A binder for this site on the VapC ribonuclease of Candidatus Lokiarchaeota has a mixed chemical problem to solve. It must cover greasy side chains on helices and loops while accommodating the charges and backbone polar groups among them.

Target sequence: MGIFLDSGFFLGFCHPKDKFHEQSLSIFRKMSSGQFGLIYTSNAIITETATLLLVRTNHNMEIIEEFYSLLYGLNKFVRILTWSSEIEEKSWNMFKSVNLNAKSKKEIMSFVDVSNIIFCKEFQIEFMGSFDHHFDGFLKRINS

Starting minibinder, which meets the target with two helices: MTEAEIILEDAKRYEKNLKKQLKEEGKENEEDLKLVARFVKIFARLFLRRYYRELLRRRRRRQ

Computed backbone of the complex, before any changes:
């Protein structure tokens, strides 16, 4: 049991003007029931999200520092799963297979998106907090 | 029950349920307990702050 939070969750949660801000707060409130168990992300999410937040907030370092604090230090509430060569190899294989017949940009799953699924499978995490419909075929997605 | 009281009760429920679950799974350890406690602090602070900001906003609109 567990819930994995992707980049979309953190973008919405940390950036008040993000179109998913209220939905991310709703996910966060639902987690307060304990029904999803422990809360996870990966170090790949950290690298992806930091750059996206910097760009989307026009270099608002207060938001960047808040994001960092949720994953490290005194405000850390999330287990961070660490990228390994095994995770990378499995992610690469899935990345090729799920994108083999993609016919448009919106059918493409990014390498990080695929790694989220691989982490969930390897660590037996049942839920994903995300606004990306691509995960619906793989995991129980919580989007509000 | 006020919204502030609901928020605090939700925080207490999370802590109780997660600690019970970790103990039953034999996985209760100091690091996981710290994650649970930090979630509770963040949750309560975030939603209480939003609640009080909304009360102040309502007061300004009535003036």
């Amino acid at each position: 049991m567990g819930i994995f939070l992707d980049s979309g969750f953190f973008l919405g949660f940390c950036h008040p003007k993000d179109k998913f801000h209220e939905q991310s707060l709703s996910i966060f409130r639902k987690m307060s029931s304990g029904q999803f168990g422990l809360i996870y992300t990966s170090n790949a999410i950290i690298t992806e999200t930091a750059t996206l937040l910097l760009v989307r907030t026009n270099h608002n370092m207060e938001i960047i520092e808040e994001f960092y604090s949720l994953l490290y230090g005194l405000n850390k509430f999330v287990r961070i799963l660490t990228w390994s060569s095994e995770i990378e190899e499995k992610s690469w294989n899935m990345f090729k297979s799920v994108n083999l017949n993609a016919k448009s940009k919106k059918e493409i799953m990014s390498f990080v998106d695929v790694s989220n699924i691989i982490f969930c499978k390897e660590f037996q995490i049942e839920f994903m907090g995300s606004f990306d419909h691509h995960f619906d075929g793989f995991l129980k997605r919580i989007n509000s | 029950m006020t919204e502030a009281e609901i928020i605090l009760e939700d925080a207490k429920r999370y802590e109780k349920n997660l600690k019970k679950q970790l103990k039953e799974e034999g996985k209760e350890n100091e690091e996981d307990l710290k994650l649970v406690a930090r979630f509770v602090k963040i949750f309560a602070r975030l939603f209480l702050r939003r609640y009080y900001r909304e009360l102040l906003r309502r007061r300004r609109r009535r003036q």

All structures and binding outcomes here are computational estimates, and none has been measured. Mutations always refer to the binder. Each variant is built on and compared with the reference, the best design so far.

## Variant 1

What does R38G/F39Y/K41R, all in helix 2, do to the starting design?

Prediction: Affinity increases greatly, and this variant becomes the reference. Y39 keeps the phenylalanine's packing against target F28, M31, S32, I39 and F77, and adds hydrogen bonds to the backbone of F28 and S32. R41 reaches the target's L74 backbone, where lysine made no steady contact, while G38 gives up arginine's packing on target N75 and K76. The new hydrogen bonds plausibly help, though no mutation is tested alone.

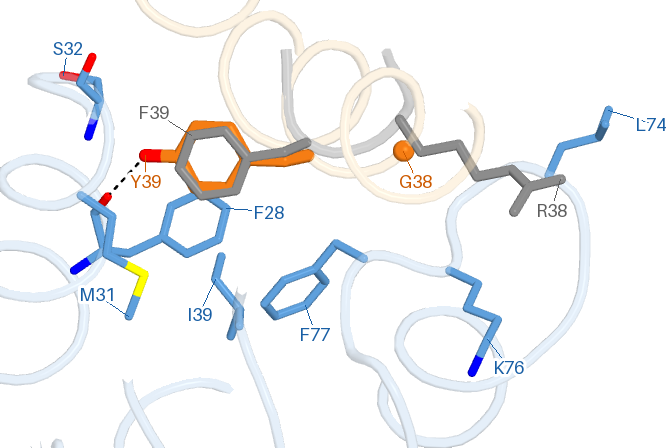
F39Y and R38G near target F28, S32 and K76, with old side chains gray, new ones orange and target residues blue. Throughout, dashed lines are the polar contacts of just the one model drawn; a bond that most other predictions lack is treated as absent in the text.

## Variant 2

How does the binder fare with Y14M/L18W in helix 1 and L35D in helix 2?

Prediction: Affinity decreases sharply, and no reliable pose emerges. In the reference, Y14 rests on target M31 and S32, L18 on G34, G37 and L38, and L35 on K76 through R79. Burying aspartate could be costly, as could fitting tryptophan into a leucine's space.

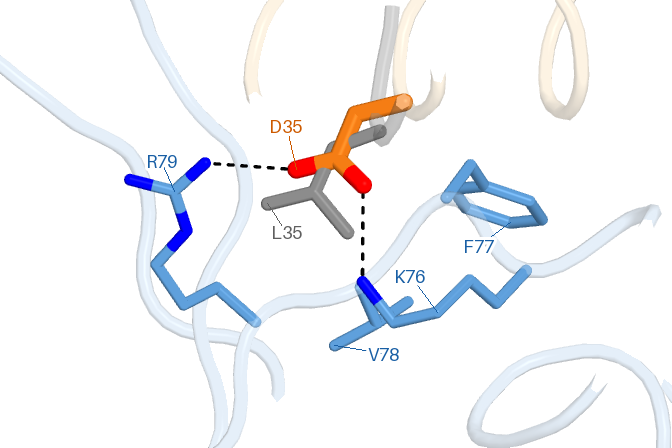
L35D beside target K76, F77, V78 and R79.

## Variant 3

What follows from L22D/E31Y/Y39W, spread across both helices?

Prediction: A large decrease in affinity follows, with no trustworthy pose. The mutations remove L22's nonpolar contact with target L38, E31's salt bridge to target R79, and the Y39 hydroxyl. Tryptophan may also be too bulky there, but the causes cannot be separated.

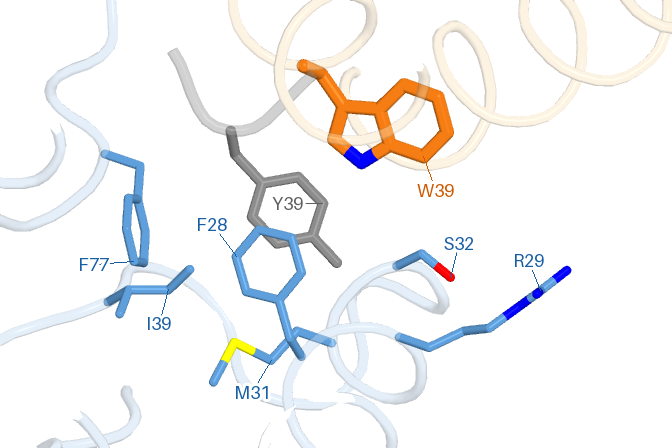
Y39W, laid onto the reference pose, near target F28, M31 and S32.

## Variant 4

What is the effect of D32N/I42V in helix 2?

Prediction: Affinity increases, and both mutations pass into the new reference. Though smaller than isoleucine, V42 keeps target F28, N75 and F77 and also reaches F13 and L70. Meanwhile N32 loses aspartate's salt bridge to target R79 and only grazes L38. Valine may let the helix settle better into the hydrophobic patch, although its share of the gain is unknown.

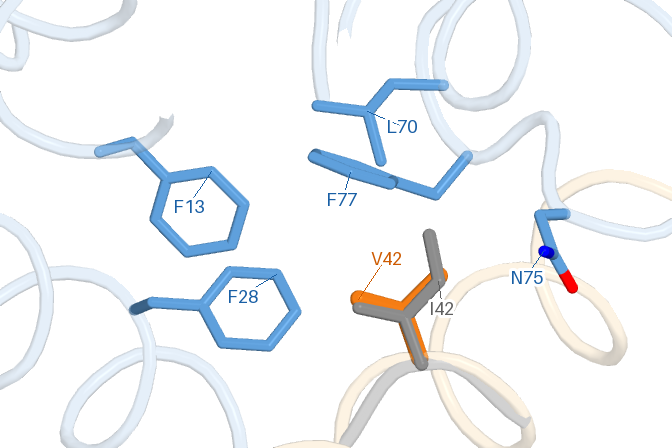
I42V among target F13, F28, L70, N75 and F77.

## Variant 5

Where does Y14D/L22K/R41Q leave affinity?

Prediction: It decreases steeply, and the complex cannot be modelled with confidence. Charges replace the helix 1 side chains that covered target M31, S32 and L38, probably a poor trade for that packing. Glutamine also replaces the arginine that bonded to the target's L74 backbone.

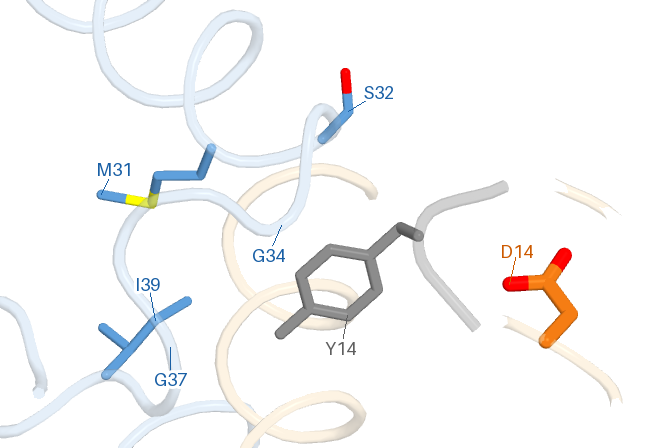
Y14D, laid onto the reference pose, near target M31 and S32.

## Variant 6

What happens with the helix 2 neighbours L46F/F47M?

Prediction: Affinity decreases. L46 packed against target F13, L25 and F28, whereas F46 touches F13 and E66. M47 keeps target L25 but loses the ring's contacts with F28 and R29. A new salt bridge from binder R49 to target E66 apparently cannot make up for both positions leaving F28.

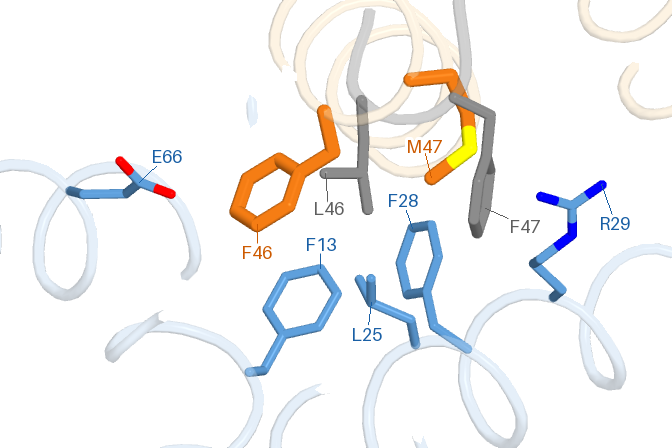
L46F and F47M near target F13, L25, F28, R29 and E66.

## Variant 7

Does L18M/K34Q/R62P shift affinity?

Prediction: It stays about the same, so the reference stands. M18 keeps leucine's contacts with target G34 and G37 and adds L38, to no evident benefit. Position 34 of the binder only brushes target K76 either way, and position 62 has no steady contact.

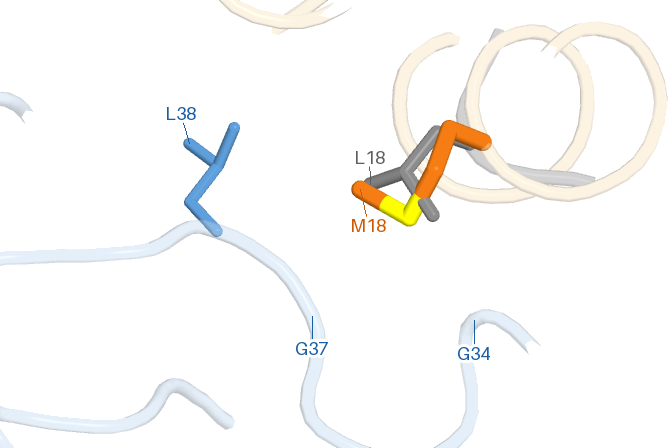
L18M beside target G34, G37 and L38.

## Variant 8

How does Q21R/F43Y/L46V compare with the reference?

Prediction: Affinity decreases. R21 preserves the hydrogen bond to the target's G34 backbone, and Y43 keeps its packing while adding a hydrogen bond to target R29. The shorter V46, however, loses target F28 and scarcely reaches F13 and L25, a plausible cause. Binder E3 and D10 also lose their salt bridges to R29, and N17 its bond to the target's S33 backbone.

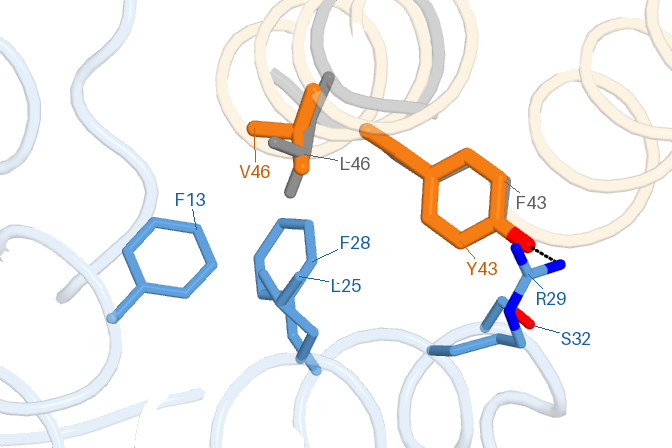
F43Y and L46V near target F13, L25, F28 and R29.

## Variant 9

What comes of N17V/L18M/F43Y?

Prediction: Affinity is essentially unchanged. Valine cannot make N17's hydrogen bond to the target's S33 backbone, M18 shifts from target G34 toward L38, and Y43 packs as phenylalanine did. The E3 and D10 salt bridges disappear again, suggesting that these polar links are dispensable.

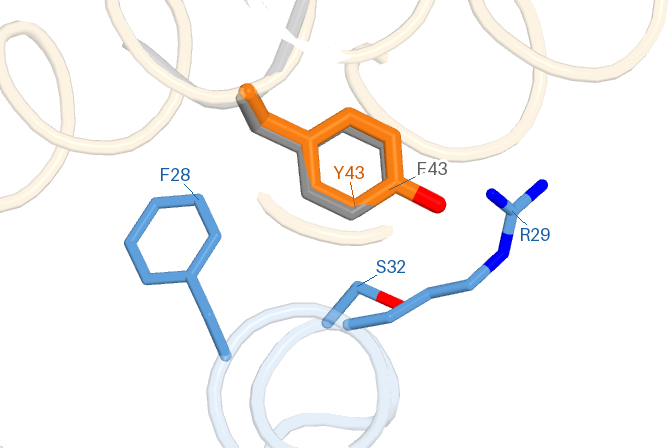
F43Y against target F28, R29 and S32.

## Variant 10

What does F43Y/R62P do?

Prediction: There is no appreciable change in affinity. Y43 retains target F28, R29 and S32 and hydrogen-bonds to R29, while binder E3 and D10 release that arginine and F47 loses target L25. Gains and losses may cancel. P62 stays off the interface.

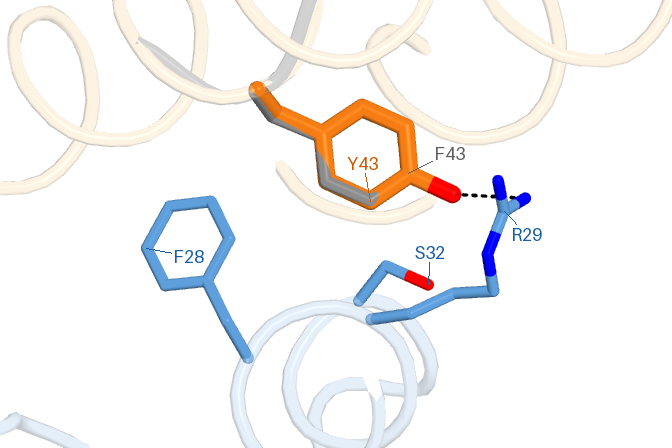
F43Y beside target F28, R29 and S32.

## Variant 11

What is the result of three leucine substitutions, I6L/E31L/F47L?

Prediction: Affinity decreases greatly. Binder positions 6 and 31 had only glancing contacts, with target R29 and R79 respectively. The clearest change is at 47, where leucine keeps target R29 but loses L25 and F28. As in variant 6, this suggests that the aromatic ring's reach matters.

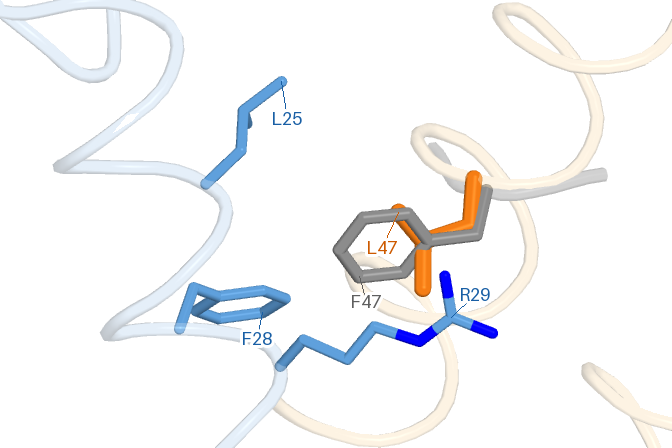
F47L near target L25, F28 and R29.

## Variant 12

How does the design respond to E3D/Y39P?

Prediction: A large decrease in affinity leaves no dependable pose. Proline removes Y39's ring and its hydrogen bonds to the target's F28 and S32 backbone, and may distort helix 2. That seems a likelier cause than shortening E3, whose salt bridge was expendable in variants 9 and 10.

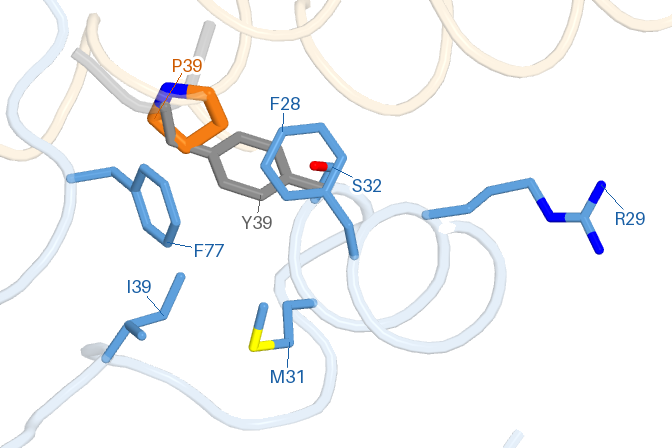
Y39P near target F28, M31, S32 and I39.

## Variant 13

What about L18M/F43Y as a pair?

Prediction: Affinity holds roughly level. M18 adds target L38 to its contacts, and Y43 covers target F28, R29 and S32 as before. Both appear to be conservative swaps.

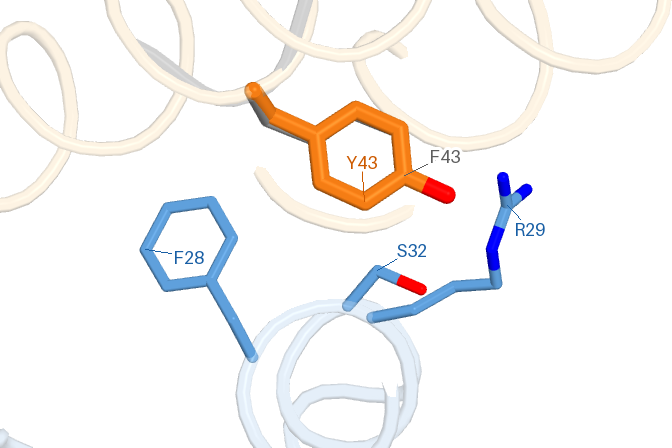
F43Y with target F28, R29 and S32.

## Variant 14

Which way, if any, does N17V/Q21K/F43W move affinity?

Prediction: It decreases. W43 keeps target F28 but loses R29 and S32, while V17 and K21 give up hydrogen bonds to the target's S33 and G34 backbone. Binder Y14 also leaves target M31, and the R29 salt bridges go. Since N17V was tolerated earlier, the larger ring or the lysine is more suspect.

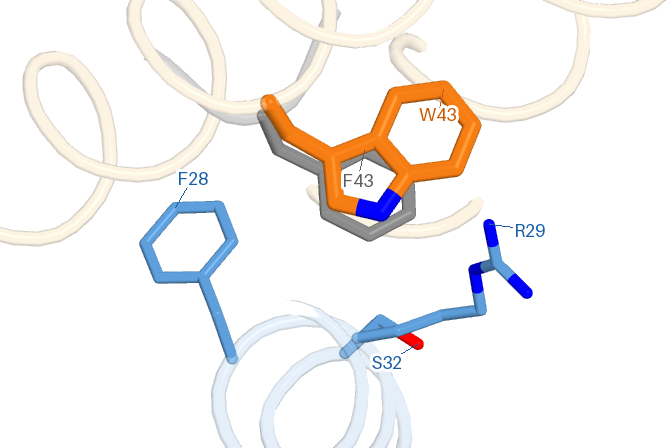
F43W near target F28, R29 and S32.

## Variant 15

What does R13N/L18A/L35Y change?

Prediction: Affinity barely moves. Y35 covers target K76 through R79 just as leucine did, and binder position 13 remains marginal. A18 loses target G34 and G37, but binder Y14 gains a backbone hydrogen bond with target S32 and Q21 switches from target G34 to M1. Helix 1 seems able to readjust.

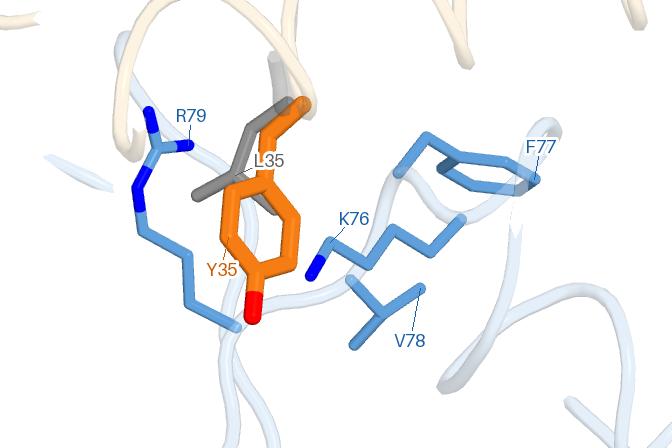
L35Y along target K76, F77, V78 and R79.

## Variant 16

How does N17V/L18M, confined to helix 1, perform?

Prediction: Affinity remains close to that of the reference. V17 forfeits the hydrogen bond to target S33, and M18 exchanges target G34 for L38. The result echoes variant 9 without its tyrosine.

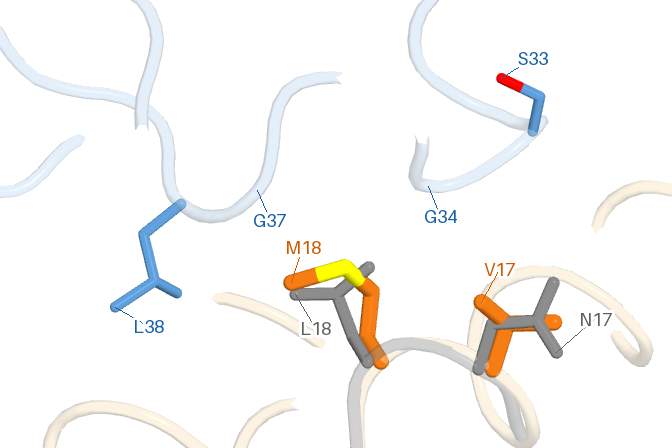
L18M and N17V near target S33, G34, G37 and L38.

## Variant 17

What happens under L18I/R41K/F43A?

Prediction: Affinity decreases sharply. I18 keeps only target G37, and K41 still bonds to the target's L74 backbone but no longer packs there. A43 retains only target F28, while binder Y39 loses target S32, F47 loses target L25, and E3 approaches the like-charged target E22. With position 18 otherwise forgiving, removal of the ring at 43 is the likeliest explanation.

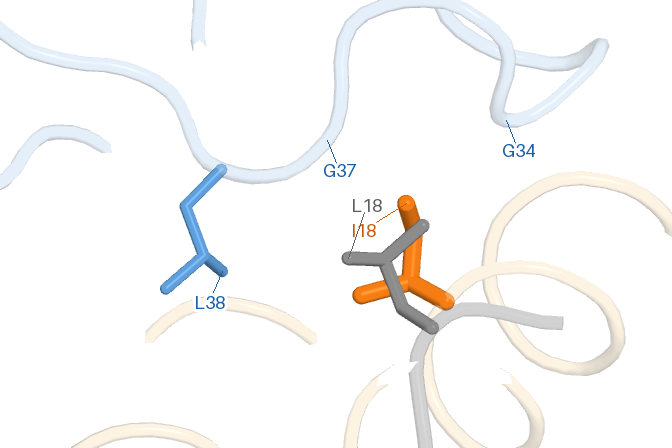
L18I beside target G34, G37 and L38.

## Variant 18

Does F43Y/R58E alter the picture?

Prediction: Affinity is much the same. Y43 preserves the packing on target F28, R29 and S32, and the charge reversal at 58 lies off the interface. Binder D10 loses its salt bridge to R29 without apparent cost.

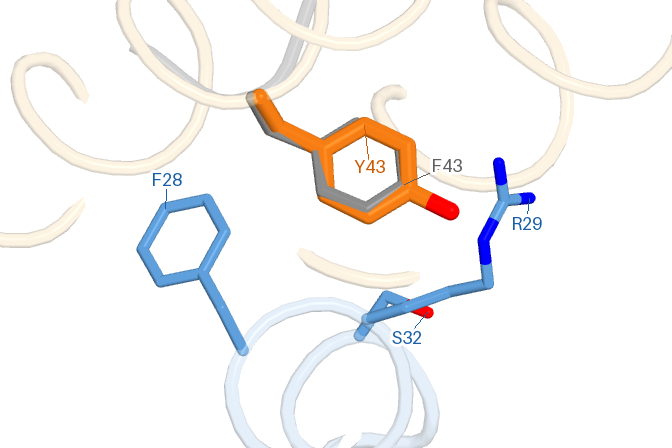
F43Y alongside target F28, R29 and S32.

## Variant 19

What results from D10S/R13S/R41Y?

Prediction: Affinity shows no clear change. S10 cannot form the salt bridge to target R29, and both serines merely skim target S32. Y41 trades the hydrogen bond to target L74 for packing on N75, while binder V42 loses target L70 and N75. Arginine therefore seems replaceable at 41.

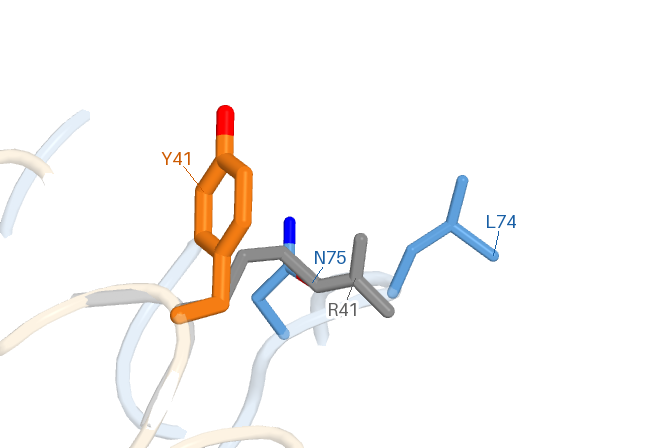
R41Y near target L74 and N75.

## The best design

Variant 4 is the best overall, carrying D32N/R38G/F39Y/K41R/I42V. Its interface is confidently modelled, and its predicted affinity is far higher than that of the starting design.

Final sequence: MTEAEIILEDAKRYEKNLKKQLKEEGKENEENLKLVAGYVRVFARLFLRRYYRELLRRRRRRQ

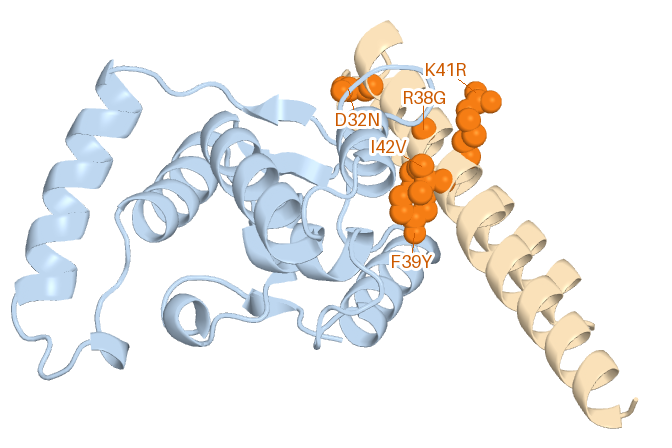
The final complex, with the target pale blue, the binder pale orange and side chains that differ from the start as orange spheres.

## What the target wants

The predictions favor a closely fitted hydrophobic face on helix 2, centred on target F28. They favor tyrosine at binder position 39, which both packs and bonds to the target backbone, with valine at 42, phenylalanine or tyrosine at 43, leucine at 46 and phenylalanine at 47. Leucine or tyrosine at 35 covers target K76 through R79. On helix 1, they favor keeping Y14 against target M31 and S32, and L22 against target L38.

There is more freedom at binder positions 10, 13, 17, 18 and 41, and extra contacts alone do not ensure higher predicted affinity. The changes to avoid are charges at 14, 22 or 35, tryptophan or proline at 39, tryptophan or alanine at 43, resizing 46, and removing the ring at 47. Each was tested alongside other mutations, so these cautions remain inferences.